# Substitutions in a minibinder against an HTH arsR-type domain-containing protein

The target was an HTH arsR-type domain-containing protein from the TACK group.

Target sequence: MKRGAWSLVEEALGSLGRLKIMRELLRNPRKARTRYSISRATGLKMEDVKAHLETLTEKGWVIQYPYKPRTYRPNMENRLVKLLKQFIEEVERSEAKGPPA

Starting binder sequence: NGLSEDEEDKRLEEIAKRIVYKYRDFVLEFVRENGKDGKLDDDGMEKLMAKMKEIMIKKEGMSEKLANSLLPPIWDAVEDFLAEQ

The two are predicted to dock like this:
Amino acid sequence: MKRGAWSLVEEALGSLGRLKIMRELLRNPRKARTRYSISRATGLKMEDVKAHLETLTEKGWVIQYPYKPRTYRPNMENRLVKLLKQFIEEVERSEAKGPPA
Amino acid sequence: NGLSEDEEDKRLEEIAKRIVYKYRDFVLEFVRENGKDGKLDDDGMEKLMAKMKEIMIKKEGMSEKLANSLLPPIWDAVEDFLAEQ
């Protein structure tokens, strides 16, 4: 997909649910997660997790592995996913030290 | 819908919890030898998953296909178990 970077970000992360899913997946990028595992960790309903993962997979932010069980990992070859991981790590660092006023 | 798939995911997680509990002494020793502060990094977790797969096949008599299907929920179950220690 050869669209502008902001459009790609808006399509993937323009939902609180998809942001929560990406945050959860990016805690352990090598950990393959089922929908049930993601739903339990994020508090999102299973049907919402399914729909969000379909969008994230279609847009290239998540990789789906279709063998039983079906699992998901963040697409760490996507430059925007790498940047999101760095952003999340920086935010979490700020919370641990107290954000500046 | 994903109802039967989601129920199967839940069943696999329940099995994985029992496997991790059954082999808890092995898990704790592995973490002591290969981890830091009672935790494993991702490389350590992948090595533990390889060992758990061997256990599931050789000691539990599982097919490789079943053992592979249990590895994602085994990872979750190990994290939960270690968080309780």
């Amino acid at each position: 997909m050869k669209r502008g970077a902001w459009s790609l970000v808006e399509e993937a992360l323009g939902s609180l649910g998809r942001l929560k899913i990406m945050r959860e997946l990016l805690r352990n990028p090598r950990k393959a997660r089922t929908r049930y595992s993601i739903s339990r960790a994020t508090g999102l309903k299973m049907e919402d997790v399914k729909a969000h993962l379909e969008t994230l997979t279609e847009k290239g932010w998540v990789i789906q592995y279709p063998y039983k069980p079906r699992t998901y990992r963040p697409n760490m070859e996507n430059r925007l996913v790498k940047l999101l991981k760095q952003f999340i790590e920086e935010v979490e660092r700020s919370e641990a030290k107290g954000p500046p006023a | 819908n994903g109802l039967s798939e989601d129920e199967e995911d839940k069943r696999l997680e329940e099995i994985a919890k029992r496997i991790v509990y059954k082999y808890r002494d092995f898990v704790l020793e592995f973490v002591r030898e290969n981890g830091k502060d009672g935790k494993l990094d991702d490389d350590g977790m992948e090595k533990l998953m390889a060992k758990m797969k061997e256990i599931m096949i050789k000691k539990e008599g599982m097919s490789e296909k079943l053992a592979n299907s249990l590895l994602p929920p085994i990872w979750d179950a190990v994290e939960d178990f270690l968080a309780e220690q």

All structures and binding outcomes described here were computed, not measured.

## 1. Positions 46 and 76

The starting binder served as the reference. The first candidate had arginine in place of Glu46, which formed a salt bridge with target Arg30, and threonine in place of Asp76, which paired with target Lys31 and Arg33 and hydrogen-bonded to Ser37. The modelled interaction became much weaker, and no reliable binding arrangement emerged. Removing acids from a basic surface was a likely cause, though either substitution could have been responsible.

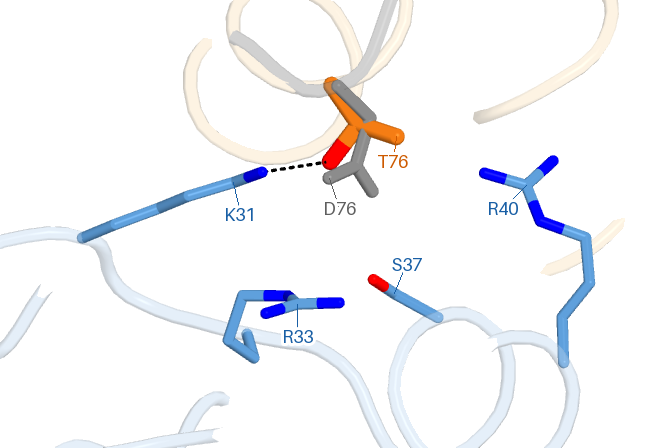
Threonine (orange) in place of binder Asp76 (gray), with target Lys31, Arg33, Ser37 and Arg40 (blue). In every panel, a dashed line is a polar contact in that particular model; the discussion ignores those that don't recur across predictions.

## 2. Positions 9 and 75

Serine went in place of binder Asp9, which rested on target Thr34, and tyrosine in place of Trp75, which lay against target Lys31. This candidate was far inferior by the score, and its placement was uncertain. Both side chains had shrunk, perhaps sacrificing packing.

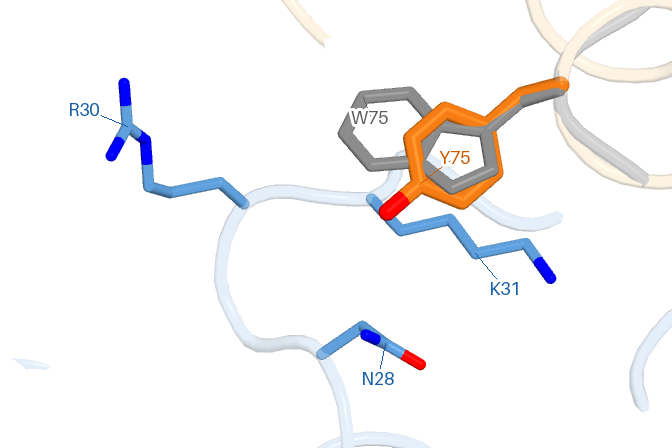
Tyrosine in place of Trp75, overlaid on the reference pose, with target Asn28, Arg30 and Lys31.

## 3. Positions 5 and 76

The binder received tyrosine in place of Glu5, a salt-bridge partner of target Arg35 and Arg70, and tryptophan in place of Asp76, the partner of target Lys31, Arg33 and Ser37. Predicted binding weakened sharply, leaving no dependable model. Neither aromatic could supply the lost negative charge, but their effects were inseparable.

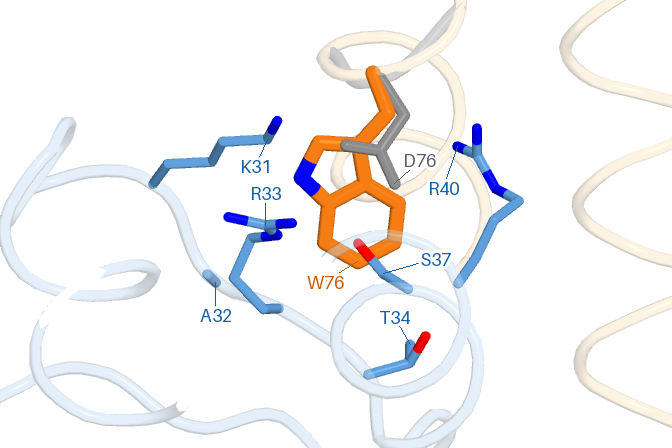
Tryptophan in place of Asp76, overlaid on the reference pose, with target residues including Lys31, Arg33 and Ser37.

## 4. Positions 2 and 12

Glutamate was put in place of Gly2, a binder loop residue that grazed target Arg35 and Lys50, and tyrosine in place of Leu12, which met target Pro69. The modelled interaction was essentially unchanged, so the reference stayed. Glu2 formed a salt bridge with Arg35 and leaned on Lys50, while Tyr12 gave up the Pro69 packing and only brushed target Lys68. A gain may have offset a loss, or both may have mattered little.

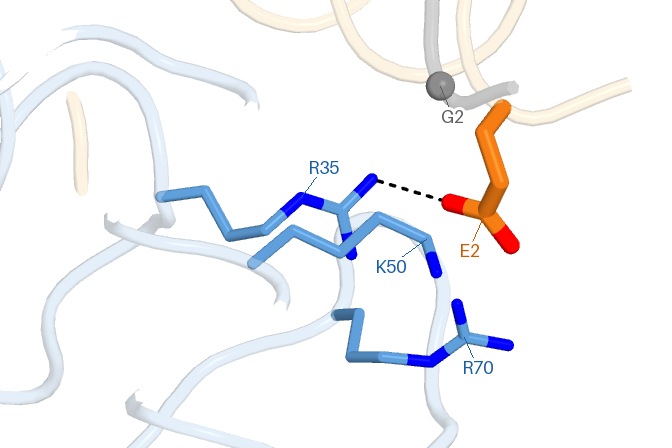
Glutamate in place of Gly2, with target Arg35, Lys50 and Arg70.

## 5. Positions 46 and 79

This candidate carried aspartate in place of Glu46 and lysine in place of Glu79, whose original side chains packed and formed salt bridges with target Arg30 and Lys31, respectively. By the score it fell far below the reference, with no trustworthy pose. Repulsion between binder Lys79 and target Lys31 was plausible, although the shorter side chain at 46 might also have contributed.

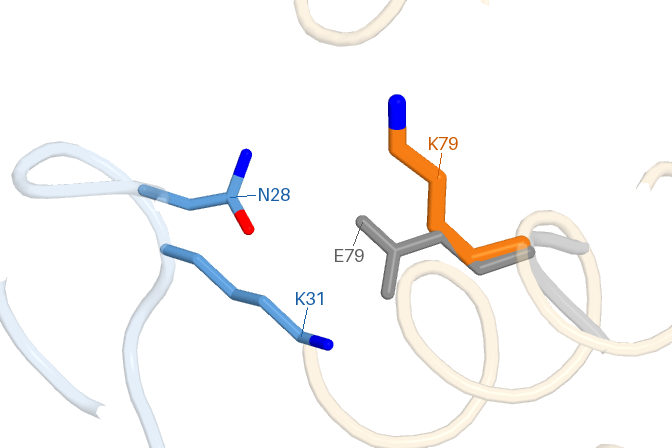
Lysine in place of Glu79, overlaid on the reference pose, with target Asn28 and Lys31.

## 6. Position 2

Serine was tried in place of binder Gly2, which lay just within reach of target Arg35 and Lys50. Predicted binding held level, and the reference was kept. Ser2 settled against Lys50, but as with glutamate, extra contact from this loop appeared to add little.

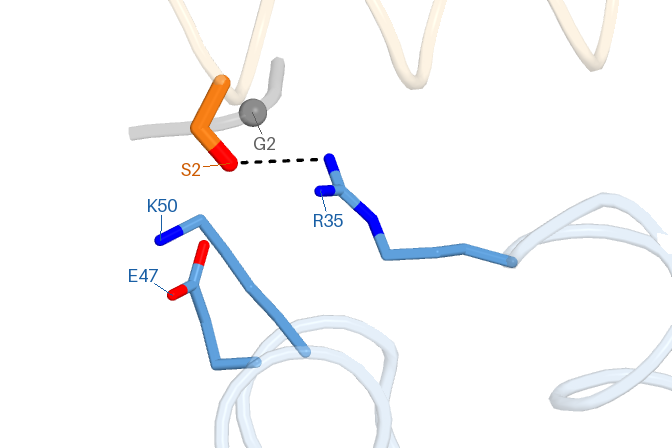
Serine in place of Gly2, with target Arg35, Glu47 and Lys50.

## 7. Position 75

The sole substitution was glutamine in place of Trp75, the binder's aromatic neighbour to target Lys31. The modelled interaction grew far weaker, and the binder could not be placed reliably. Tryptophan's broad ring probably gave the lysine's hydrocarbon chain a surface that glutamine, and perhaps tyrosine earlier, could not match.

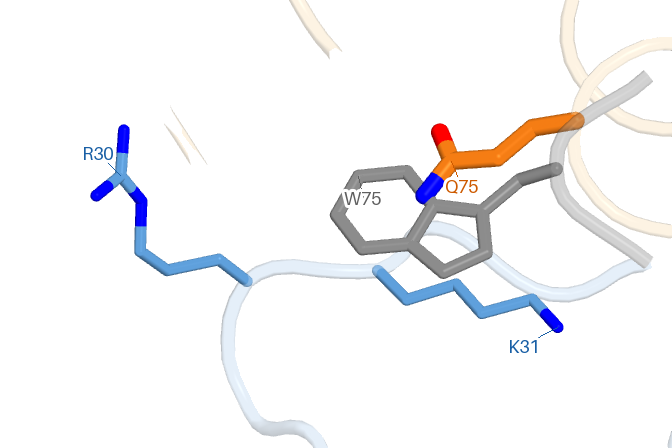
Glutamine in place of Trp75, with target Arg30 and Lys31.

## 8. Positions 10 and 46

Glutamate went in place of binder Lys10, which lay along target Tyr36, and asparagine in place of Glu46, the partner of target Arg30. The result was greatly inferior by the score and gave no credible arrangement. Disturbed packing at Tyr36, a shortened reach toward Arg30, or both could have explained it.

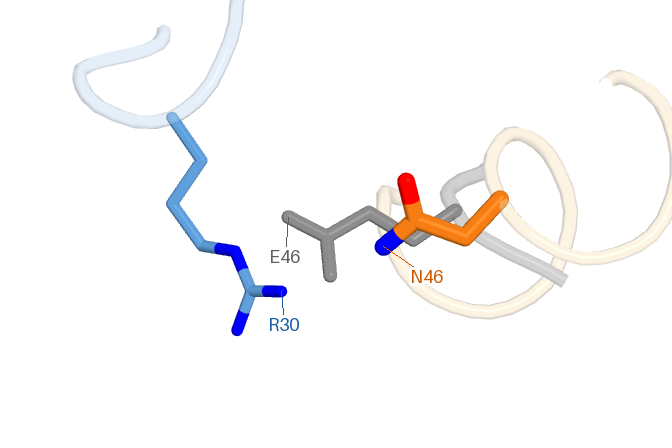
Asparagine in place of Glu46, with target Arg30.

## 9. Position 46

Here the binder had only glutamine in place of Glu46, which had been paired with target Arg30. The modelled interaction stayed about as strong, and the reference stood. Gln46 made just a glancing contact with Arg30, so that salt bridge seemed dispensable. The earlier losses involving this position might instead have reflected side-chain size or the accompanying substitutions.

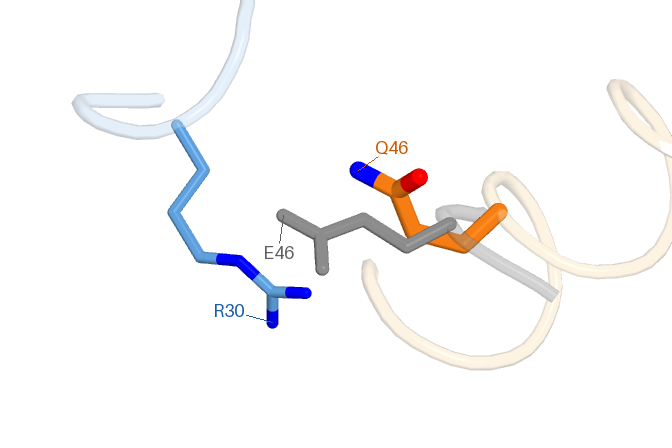
Glutamine in place of Glu46, with target Arg30.

## 10. Positions 5 and 43

The candidate combined glutamine in place of Glu5, which bridged target Arg35 and Arg70, with tryptophan in place of Asp43, which paired with target Arg30. A steep weakening of predicted binding followed, with no well-defined complex. Lost charge at 5 or added bulk at 43 could have been to blame.

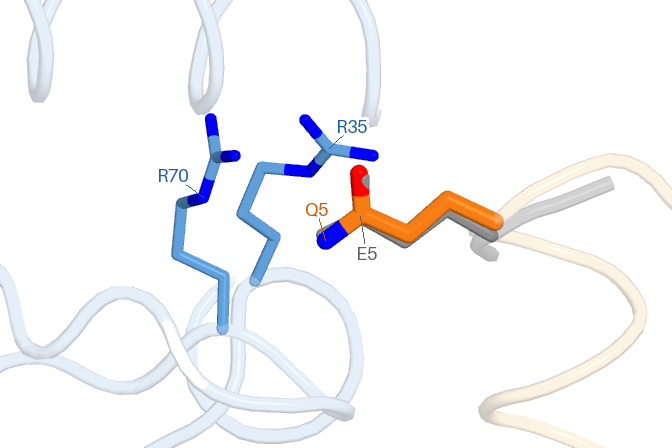
Glutamine in place of Glu5, with target Arg35 and Arg70.

## 11. Position 76

Lysine alone was introduced in place of binder Asp76, the acid held by target Lys31, Arg33 and Ser37. The score marked this candidate as far inferior, and its pose was unresolved. Like threonine and tryptophan, lysine presumably could not reproduce aspartate's contacts, and it also brought positive charge to a basic site.

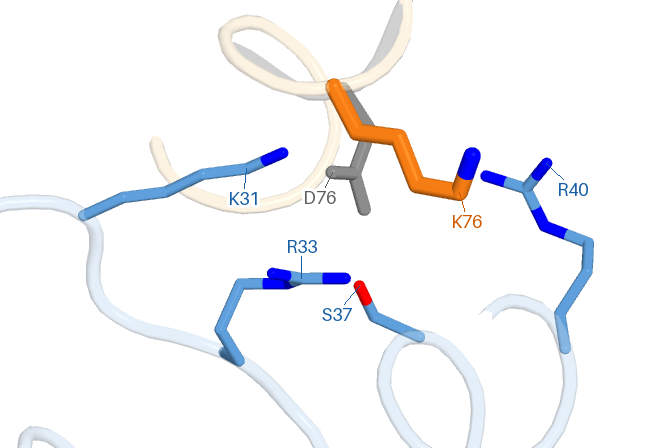
Lysine in place of Asp76, overlaid on the reference pose, with target Lys31, Arg33, Ser37 and Arg40.

## 12. Positions 72 and 79

The substitutions were tryptophan in place of binder Pro72, which sat against target strand residue Thr71, and glutamine in place of Glu79, the partner of target Lys31. The modelled interaction was much weaker and lacked a convincing geometry. Crowding by the large ring and loss of the salt bridge were both possible causes.

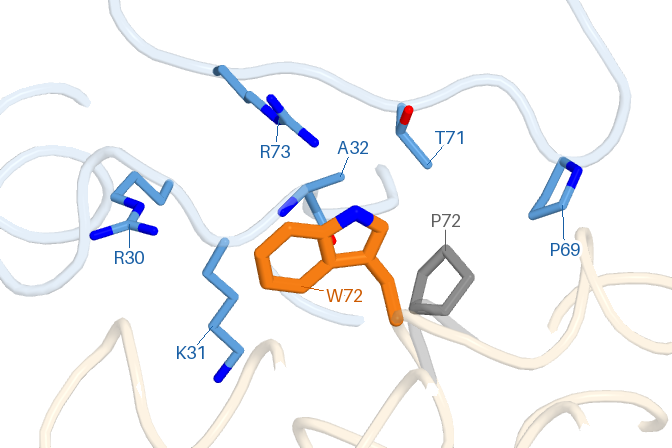
Tryptophan in place of Pro72, overlaid on the reference pose, with target residues including Lys31, Pro69 and Thr71.

## 13. Position 76

Glutamate was placed in the binder in place of Asp76, which contacted target Lys31, Arg33 and Ser37. Predicted binding became far weaker, again without a dependable pose. Glutamate retained the charge and added just a methylene group. All the variants here therefore suggested that the site needed a carboxylate at precisely aspartate's reach.

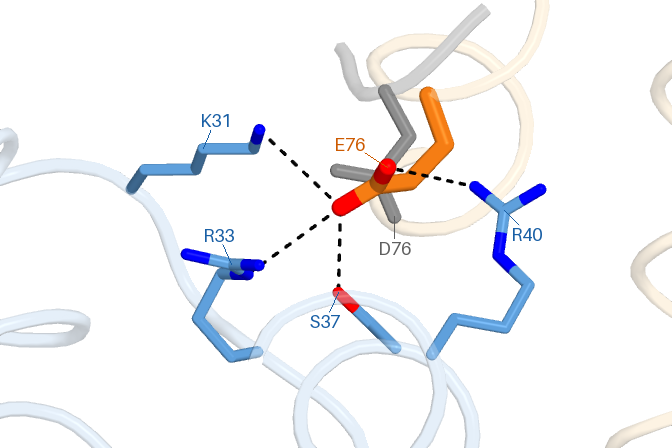
Glutamate in place of Asp76, with target Lys31, Arg33, Ser37 and Arg40.

## 14. Position 12

The binder's first helix received isoleucine in place of Leu12, which rested on target Pro69. This candidate proved far inferior by the score, and no firm placement was found. Lost Pro69 packing alone hardly explained this, since the tyrosine candidate had tolerated it. Isoleucine's branching near the backbone, absent from leucine and tyrosine, may have suited the helix poorly.

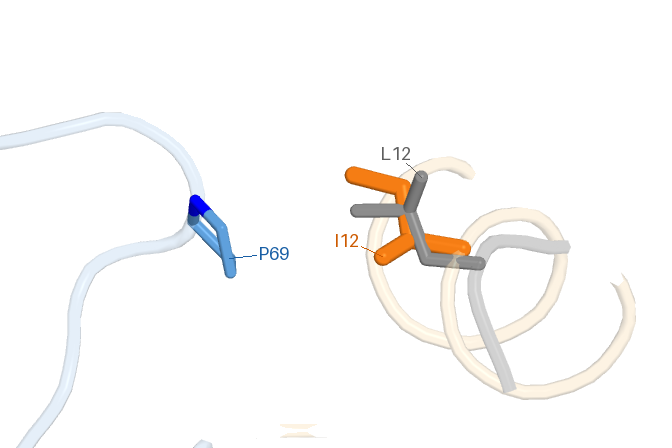
Isoleucine in place of Leu12, with target Pro69.

## 15. Position 42

Asparagine went in place of Asp42, in the binder's second helix, where the acid hydrogen-bonded to target Asn28 and lay against Arg30. The modelled interaction became stronger, and this candidate became the reference. Asn42 kept both contacts, so these did not explain the gain. The neutral amide may have eased repulsion from the binder's nearby Asp43 and Glu46.

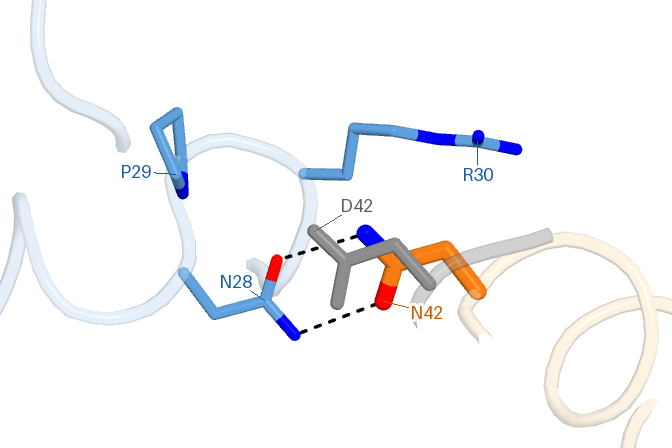
Asparagine in place of Asp42, with target Asn28, Pro29 and Arg30.

## 16. Positions 13 and 43

The Asn42 reference received phenylalanine in place of Glu13, which touched target Tyr36 and formed a salt bridge with Arg40, and glutamate in place of Asp43, which paired with target Arg30. The candidate was far superior by the score and became the reference, carrying both substitutions forward.

Phe13 packed against Tyr36 and Arg40, whereas Glu43 scarcely reached Arg30. Both positions had thus lost their salt bridges. An aromatic ring can pair favourably with tyrosine and with arginine's flat, charged end, offering a likely explanation, but neither substitution was tested alone.

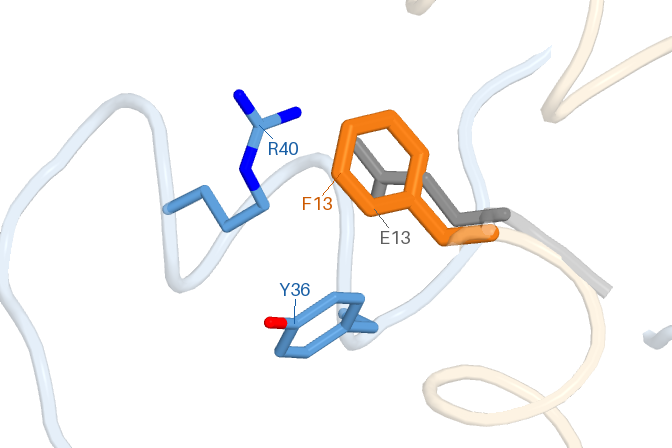
Phenylalanine in place of Glu13, with target Tyr36 and Arg40.

## 17. Position 5

Aspartate was tried in place of binder Glu5, which packed and formed salt bridges with target Arg35 and Arg70. The modelled interaction showed no real change, and the reference remained. Asp5 kept the bridge to Arg35 and exchanged Arg70 for target Lys68. With several basic partners nearby, charge seemed to matter more than length, consistent with the earlier losses involving tyrosine and glutamine.

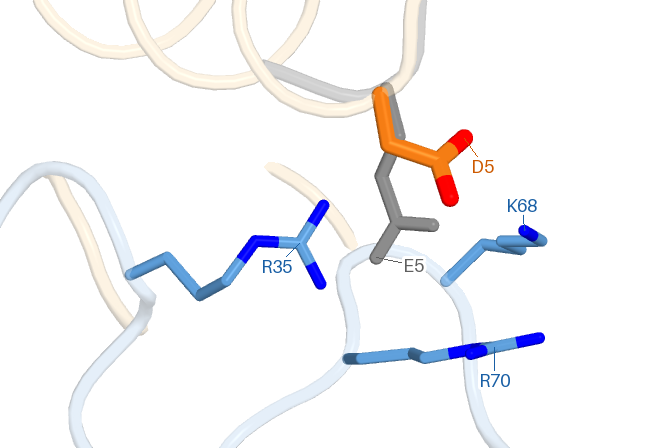
Aspartate in place of Glu5, with target Arg35, Lys68 and Arg70.

## 18. Position 69

Methionine was put in place of Ser69, in the binder's third helix, which only skimmed target Lys68 and Pro69. By the score the candidate matched the reference, and it was not adopted. Met69 lay against both residues, but covering more of this target loop apparently offered little.

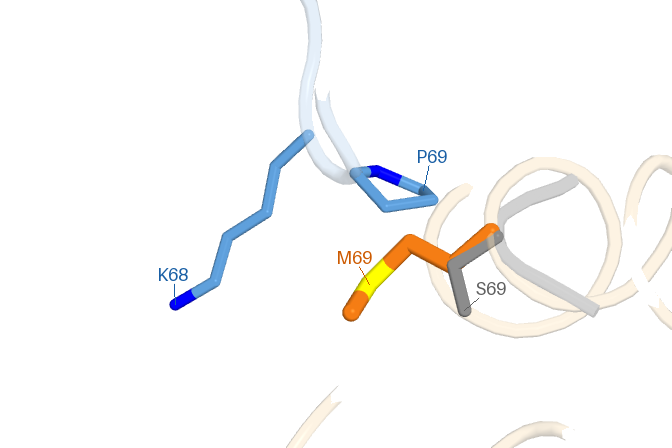
Methionine in place of Ser69, with target Lys68 and Pro69.

## What the predictions favoured

The best design was candidate 16, carrying Phe13, Asn42 and Glu43. Its interface was confidently predicted, and its modelled interaction was far stronger than the starting binder's.

Final binder sequence: NGLSEDEEDKRLFEIAKRIVYKYRDFVLEFVRENGKDGKLDNEGMEKLMAKMKEIMIKKEGMSEKLANSLLPPIWDAVEDFLAEQ

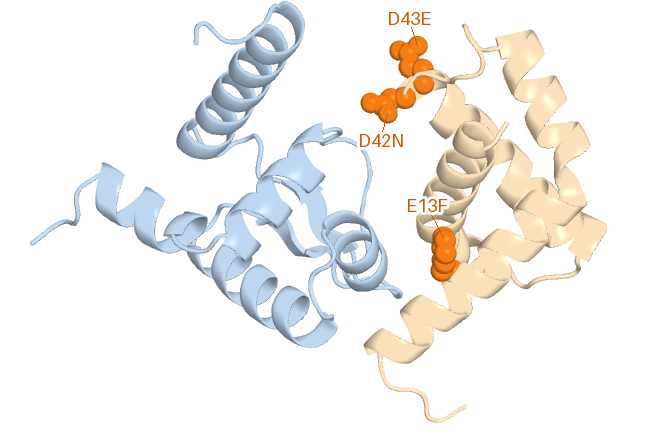
The final complex, with the target pale blue, the binder pale orange and the substituted side chains as orange spheres.

The predictions favoured a binder that met this basic surface with well-placed acids and aromatic rings. The clearest requirements were aspartate at binder position 76, facing target Lys31 and Ser37, and tryptophan at 75, against Lys31. A neutral amide was preferred at 42, beside target Asn28. Phenylalanine at 13, against target Tyr36 and Arg40, was favoured in combination with Glu43.

Either acid suited binder position 5, near target Arg35. Binder Asp9, Lys10, Pro72 and Glu79 seemed worth keeping, although they were changed only in pairs. Binder Asp6 and Asp80 formed salt bridges with target Arg35 and Arg40, respectively, but went untested. Position 46 tolerated glutamine, and added contacts at 2 and 69 brought no evident benefit.

Above all, the predictions argued against replacing Asp76 or Trp75, putting isoleucine at 12, or assuming that a chemically similar side chain would fit the same site.